# Designing a nanobody against an Oscillibacter Hpt domain-containing protein

The target is an Hpt domain-containing protein from Oscillibacter sp.

Target sequence: MTLDQFYRAVGGTAAEAAPRLGGADHALRFLRLFPLDDSFPQLSEALGRGDVQTAFRAAHTLKGVAANLGLERLRALASDMTECLRRGDLSGAQARLAETETAYRRVLAALEELK

Starting nanobody, numbered sequentially along the chain: EVQLVESGGGLVQPGGSLRLSCAASGRTFSTKAMGWFRQAPGKGRELVASILVIDDYTYYPDSVEGRFTISRDNAKRMVYLQMNSLRAEDTAVYYCAASRTFPLPAGENYWGQGTQVTVSS

Predicted complex (target, then binder):
Amino acid sequence: MTLDQFYRAVGGTAAEAAPRLGGADHALRFLRLFPLDDSFPQLSEALGRGDVQTAFRAAHTLKGVAANLGLERLRALASDMTECLRRGDLSGAQARLAETETAYRRVLAALEELK
Amino acid sequence: EVQLVESGGGLVQPGGSLRLSCAASGRTFSTKAMGWFRQAPGKGRELVASILVIDDYTYYPDSVEGRFTISRDNAKRMVYLQMNSLRAEDTAVYYCAASRTFPLPAGENYWGQGTQVTVSS
């Protein structure tokens, strides 16, 4: 899977993301580090125990990392959760978790195929 | 929750060198990326060097590649910018930055107060 194919699979554009990341080689390096980011696992765990403040920080971090890497689908979902949690709407954030997890796992799967 | 304090700026002739230092304190354990931005008069802040905390992977834009080197001393909670072969267009306020995200974003960073670097003959 090429960088262009990767971004098409996860809902981004290589032409928009790669220049911001310093070109294709740097973009590949940063993308391969995404599985080491623990913000989605932290978000899921915090929502499971009702910890709104920890969930907010995790969602906000996930949004930021996704934005930096050009993961537009994941960024948008994390942004919606961040805004729910900003206003204390725990149930609104919990309702969005399944779709956010699907997008997150799609990114991880695509990264395994990225050359 | 992260405080950053820059030092090492000053006046230098073209072709000269400076080493900037950034001392980090506070809740630094959550930081994923650190780096240096600069802001020339009338311009926005631009990234000049970044380093990832996990593996010290570095990035430089073309304008400083080969002239600037970022490094860290994790035990001292320090980040350094070695600037060589300085040019007039390197004149700017240099800001240390830190983020909980990676790579280092253009905004939403913890910022230091800045240190002036002036390259003039």

The structures here are computed rather than measured, so read every effect on binding as a prediction.

## 1. Phe102 to Leu

Phe102, in the binder's CDR3, rests against the target's Leu33, Phe34, Asp37 and Val65, and its backbone hydrogen-bonds to Asn68. If it becomes Leu, the binder is predicted to bind far worse than the starting design, which remains the current lead. No reliable pose emerges. Leu is hydrophobic too, but probably too small to replace the ring.

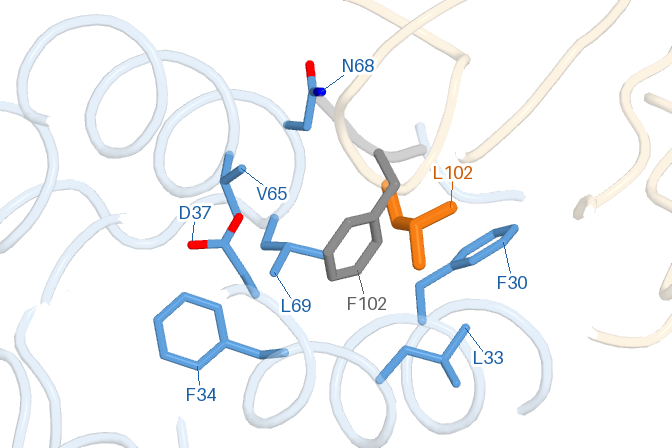
Phe102 to Leu near target Leu33, Phe34 and Val65, with the old side chain gray, the new one orange and target residues blue. These views use one predicted model apiece and draw its polar contacts as dashes; a bond that most other predictions lack is treated as absent in the text.

## 2. Ile54 to Asp

Ile54 in CDR2 touches the target's Leu36. With Asp here, the design is predicted to perform like the current lead, which stays. Asp54 makes no lasting target contact, suggesting that the Leu36 contact contributes little at this stage.

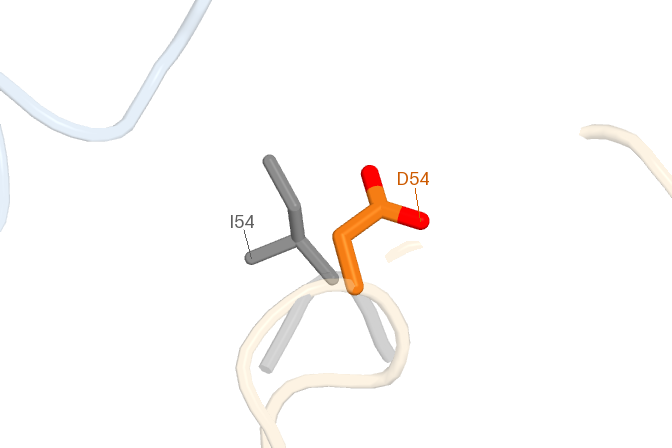
Ile54 to Asp, with the old binder overlaid on the new pose and no target residue close enough to draw.

## 3. Pro103 to Asn

Pro103 in CDR3 nestles against the target's Leu21, Phe30 and Leu69, with a backbone hydrogen bond to Asn68. Relative to the current lead, Asn makes this a far poorer predicted binder, with no dependable pose. A polar amide likely suits this greasy patch badly, and the loop also loses proline's rigidity.

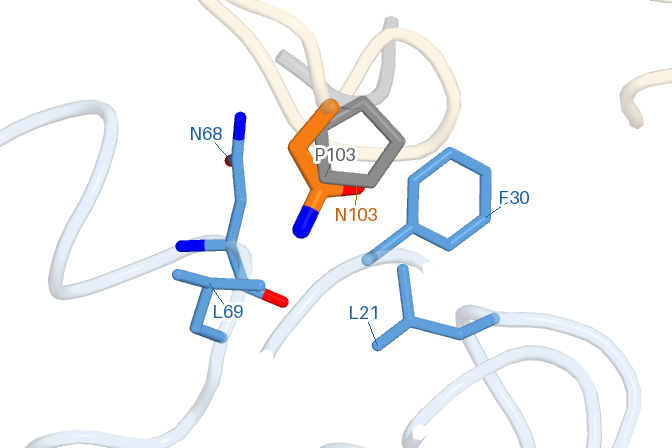
Pro103 to Asn beside target Leu21, Phe30, Asn68 and Leu69.

## 4. Thr101 to Asn and Pro105 to Thr

In CDR3, Thr101 lies against the target's Thr61, Gly64 and Val65 and hydrogen-bonds to Asn68, which Pro105 only grazes. The double variant's predicted affinity decreases, and neither substitution is kept. Its pose is uncertain, and either change could be responsible.

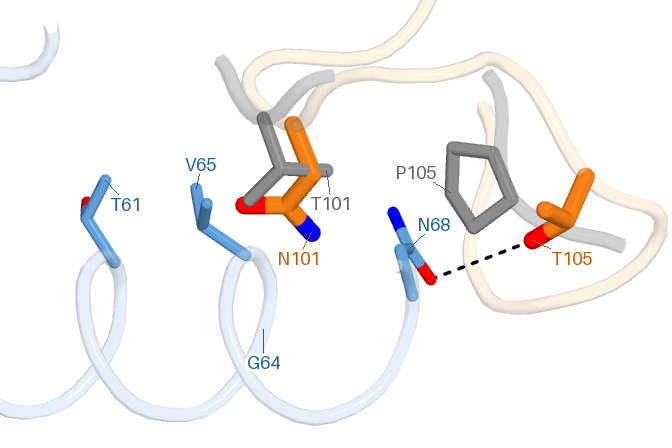
Thr101 to Asn and Pro105 to Thr, with target Thr61, Gly64, Val65 and Asn68.

## 5. Thr101 to Lys

This design changes only Thr101, the residue lying over the target's Gly64 and Val65. If Lys goes in, the binder is expected to bind far worse, and the model cannot place it reliably. A long, charged side chain probably has no room so close to the target helix.

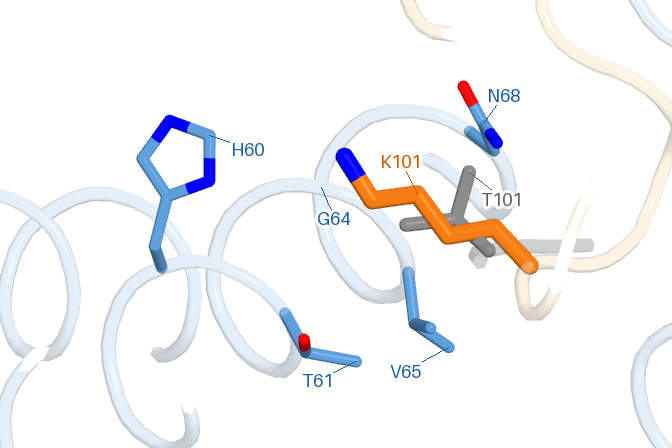
Thr101 to Lys near target His60, Thr61, Gly64, Val65 and Asn68.

## 6. Tyr59 to Asp and Thr101 to Val

Tyr59 in CDR2 contacts the target's Gly22 and His26, while Thr101 supplies a hydrogen bond to Asn68. Assessed together, Asp59 and Val101 give a design predicted to match the current lead, and are not adopted.

Asp59 touches His26 and hydrogen-bonds to it. Val101 keeps the Gly64 and Val65 contacts but loses Thr61 and the hydrogen bond. Val resembles Thr in shape, so compactness may matter more than the hydroxyl, although the two substitutions could be offsetting each other.

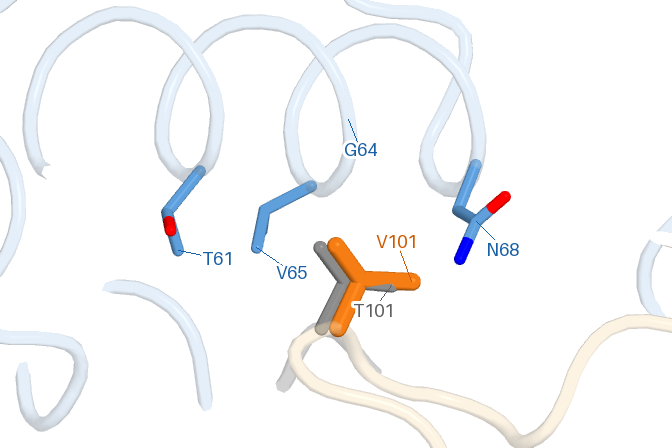
Thr101 to Val beside target Thr61, Gly64, Val65 and Asn68.

## 7. Thr58 to Tyr

Thr58 in CDR2 has no consistent contact with the target. Compared with the current lead, Tyr makes this a poorer predicted binder. Tyr58 doesn't engage the target either, so the contacts leave the loss unexplained.

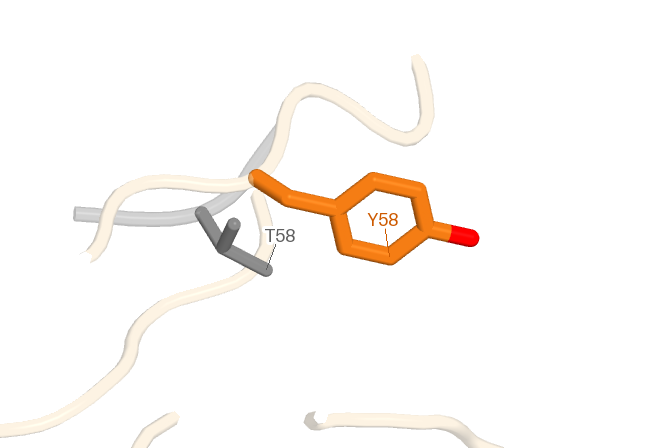
Thr58 to Tyr, with no target residue near enough to show.

## 8. Phe102 to Ala

Here Ala replaces the Phe102 ring that sits among the target's Leu33, Phe34 and Val65. The variant's predicted affinity drops sharply, and no trustworthy pose is found. As with Leu, the likely problem is a hydrophobic pocket left underfilled.

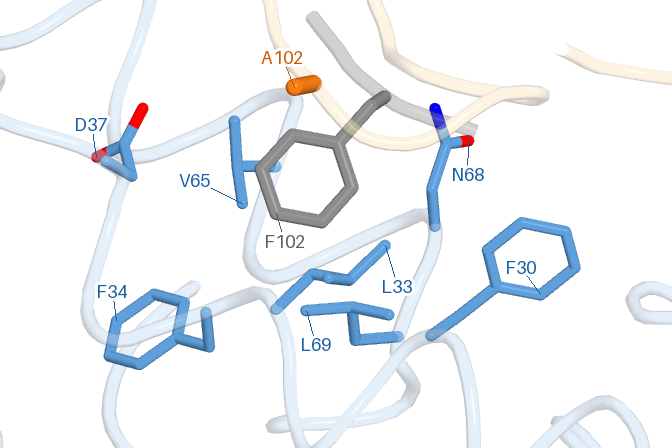
Phe102 to Ala amid target Phe30, Leu33, Phe34, Val65 and Leu69.

## 9. Phe102 to Trp

The same Phe102, bordered by the target's Leu33, Phe34, Asp37 and Val65, now becomes Trp. With this substitution, the binder is predicted to bind far better, and the design becomes the current lead.

Trp102 keeps all the old contacts, reaches Phe30 and Leu69, and hydrogen-bonds to Asp37. The binder's Ile54 also picks up Asp37. The larger ring probably fills the pocket more completely, while its NH offers the acidic residue a partner that Phe cannot.

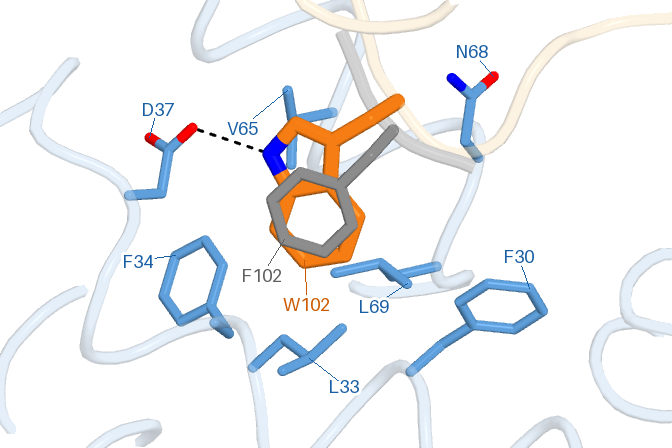
Phe102 to Trp among target Phe30, Leu33, Phe34, Asp37, Val65 and Leu69.

## 10. Thr31 to Ile

Thr31 in CDR1 makes no persistent target contact. On assessment, the Ile design is predicted to perform like the current lead, and is set aside. Ile31 also stays clear of the target, which may explain the tolerance. The binder's Tyr57 loses its contact with Arg29 at no evident cost.

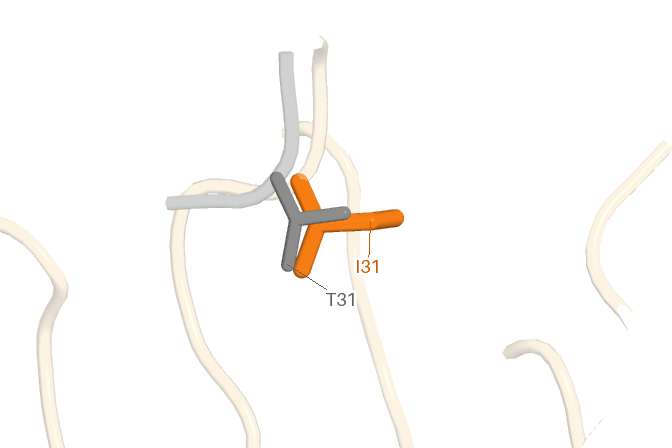
Thr31 to Ile, with no target residue within drawing range.

## 11. Asp55 to Met

Asp55 in CDR2 forms a salt bridge with the target's Arg29 in the starting design, but in the current lead it just brushes Leu33. Relative to that lead, Met yields a poorer predicted binder.

Met55 contacts Leu36 and Asp37, and the binder's Arg100 gains His60. However, Ile54 loses both Leu36 and Asp37, and Tyr57 loses Arg29. Met seems to displace its neighbor instead of adding to the interface.

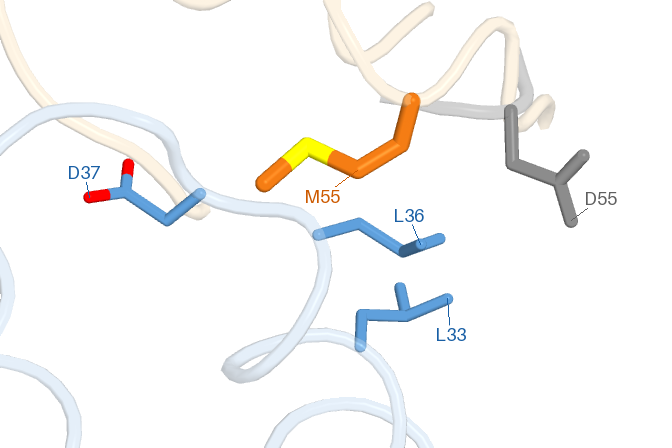
Asp55 to Met near target Leu33, Leu36 and Asp37.

## 12. Pro105 to Val

Pro105 in CDR3 makes only glancing contact with the target's Asn68. The Val variant's predicted affinity increases, and it takes over as the current lead, carrying Trp102 with it. Val105 sits against both Arg20 and Asn68. Its branched side chain, perhaps helped by a freer backbone, likely covers surface that proline misses.

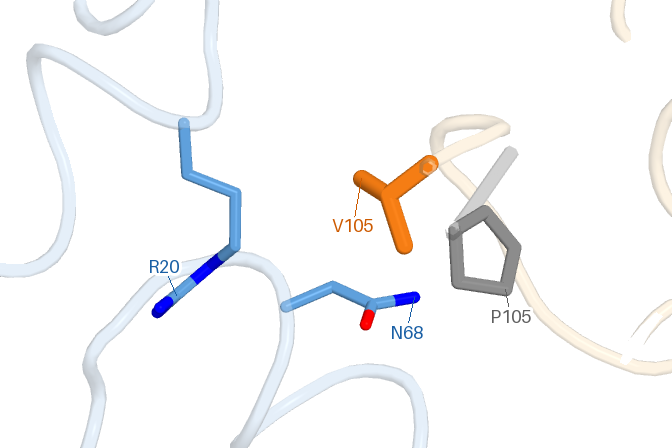
Pro105 to Val beside target Arg20 and Asn68.

## 13. Ile54 to Trp

In the current lead, Ile54 touches the target's Leu33, Leu36 and Asp37. If it becomes Trp, the binder is expected to bind worse. Trp54 retains only Leu36, and the binder's Leu52 comes off Phe30. Since the smaller Asp was tolerated in the starting design, excess bulk is the likely problem.

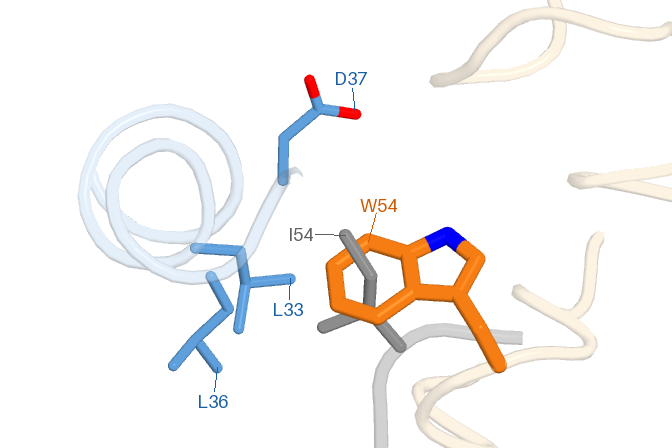
Ile54 to Trp near target Leu33, Leu36 and Asp37.

## 14. Tyr57 to Phe

Tyr57 in CDR2 now leans on the target's Phe30 and Leu33. Assessed with Phe instead, the design is predicted to equal the current lead, so Tyr stays. Phe57 keeps both contacts and adds Arg29, while the binder's Pro103 settles against Asn68. The hydroxyl appears dispensable here.

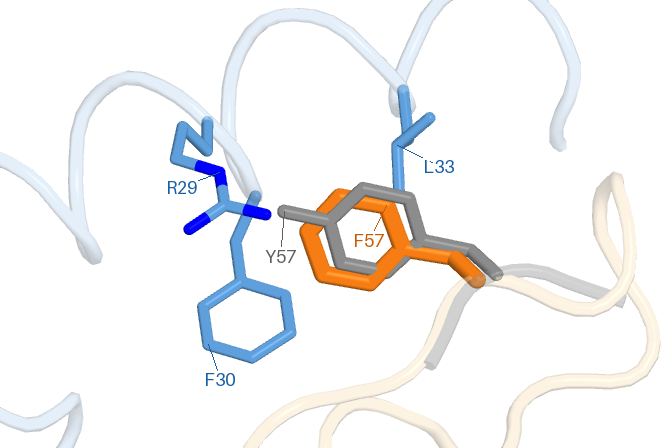
Tyr57 to Phe beside target Arg29, Phe30 and Leu33.

## 15. Lys32 to Val

Lys32 in CDR1 forms a salt bridge with the target's Asp38 in the current lead. Relative to that design, Val makes this a far poorer predicted binder. Val32 has no stable target contact. Short and uncharged, it cannot replace the ion pair, which probably explains the drop.

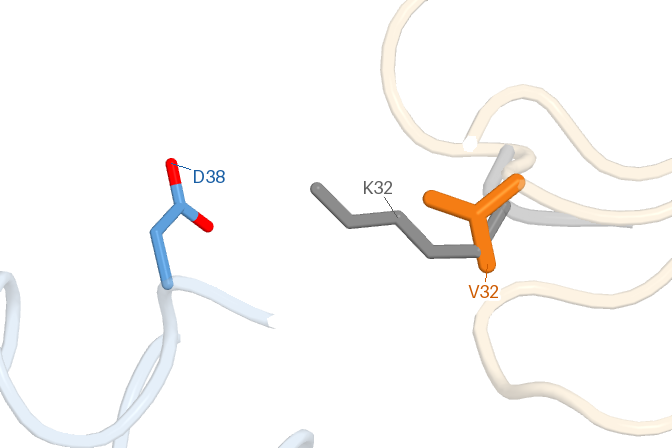
Lys32 to Val with target Asp38.

## 16. Tyr57 to Ile

Ile now replaces the Tyr57 ring that meets the target's Phe30 and Leu33. This variant's predicted affinity decreases.

Ile57 holds only Leu33. Elsewhere in the binder, Leu52 loses Phe30 and Ile54 loses Leu33, though Tyr59 gains a hydrogen bond to His26 and Pro103 gains contact with Asn68. A flat ring seems to seat CDR2 better than a branched chain does.

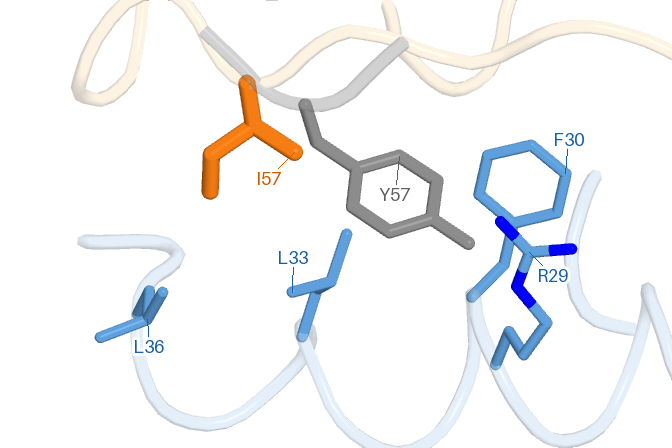
Tyr57 to Ile near target Arg29, Phe30, Leu33 and Leu36.

## 17. Tyr57 to Trp

Tyr57, against the target's Phe30 and Leu33, is exchanged for a larger aromatic residue. If Trp goes here, the binder is predicted to bind far worse. Trp57 touches Arg29 and Phe30, but both it and Ile54 lose Leu33. Taken with the Phe and Ile results, this suggests a site sized for one six-membered ring.

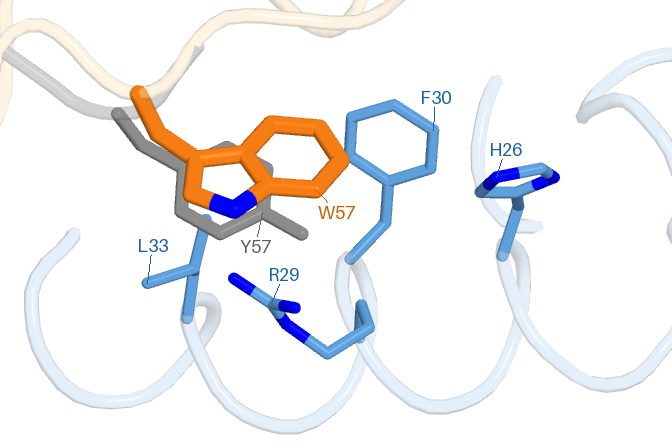
Tyr57 to Trp near target His26, Arg29, Phe30 and Leu33.

## 18. Arg100 to Tyr

Arg100 in CDR3 only skims the target's His60 and Thr61. On assessment, the Tyr design is predicted to perform like the current lead, and is not kept. Tyr100 merely brushes Thr61, so neither side chain seems to contribute much.

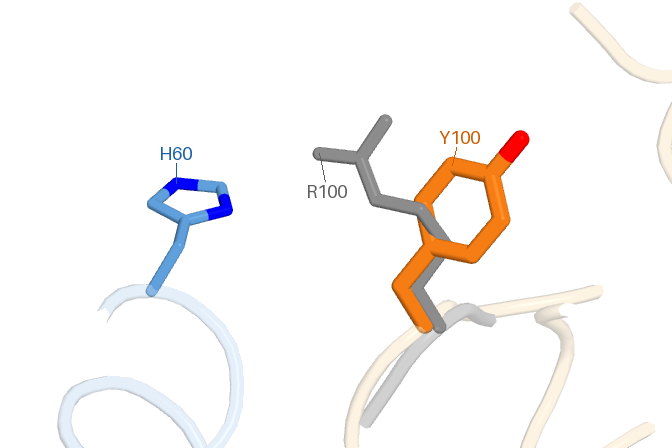
Arg100 to Tyr with target His60.

## 19. Thr31 to Ile and Leu52 to His

Thr31 in CDR1 has no regular target partner, while Leu52 in CDR2 contacts the target's Phe30. Relative to the current lead, the pair of substitutions makes a better predicted binder, and both are kept.

Ile31 remains off the target, His52 keeps the Phe30 contact, and the binder's Asp55 gains Leu36. Ile31 alone was neutral in an earlier lead, which points toward His52, perhaps through ring-to-ring contact with Phe30. His52 is never tested alone, though, so a joint effect remains possible.

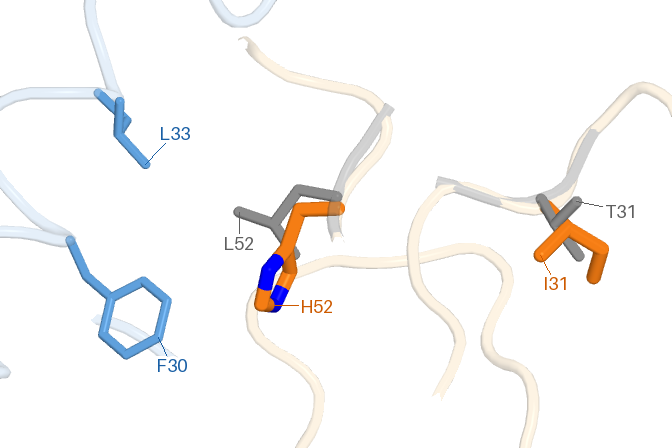
Leu52 to His and Thr31 to Ile, with target Phe30 and Leu33.

## The best design and what this target wants

Design 19 is the best overall. It carries Ile31, His52, Trp102 and Val105, and is predicted to bind far better than the starting nanobody, with a confidently modeled interface.

Final sequence: EVQLVESGGGLVQPGGSLRLSCAASGRTFSIKAMGWFRQAPGKGRELVASIHVIDDYTYYPDSVEGRFTISRDNAKRMVYLQMNSLRAEDTAVYYCAASRTWPLVAGENYWGQGTQVTVSS

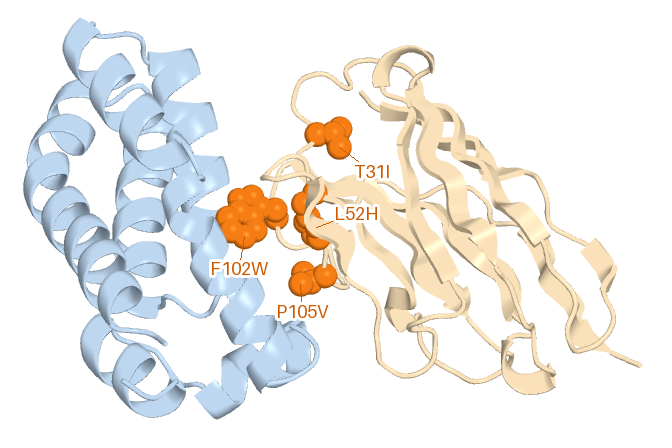
The final complex, with the target pale blue, the binder pale orange and side chains that differ from the start as orange spheres.

The predictions favor a CDR3 anchored on the target's hydrophobic helical surface around Phe30, Leu33, Phe34, Val65 and Leu69. Binder position 102 wants a large aromatic residue, with Trp also hydrogen-bonding to the target's Asp37. Around it, they favor a compact Thr or possibly Val at 101, Pro at 103, and Val at 105 to reach the target's Arg20.

In CDR2, they favor Tyr or Phe at 57, modest bulk at 54, Asp over Met at 55, and tentatively His at 52. In CDR1, Lys32 is worth keeping: its salt bridge to the target's Asp38 is not among the final model's contacts, but replacing it with Val carries a large predicted cost. Binder positions 31 and 100 look more permissive.

The predictions argue against shrinking 102, putting Lys at 101 or Asn at 103, and introducing Trp at 54 or 57, Ile at 57 or Tyr at 58. Extra bulk appears to pay only where the target has room for it.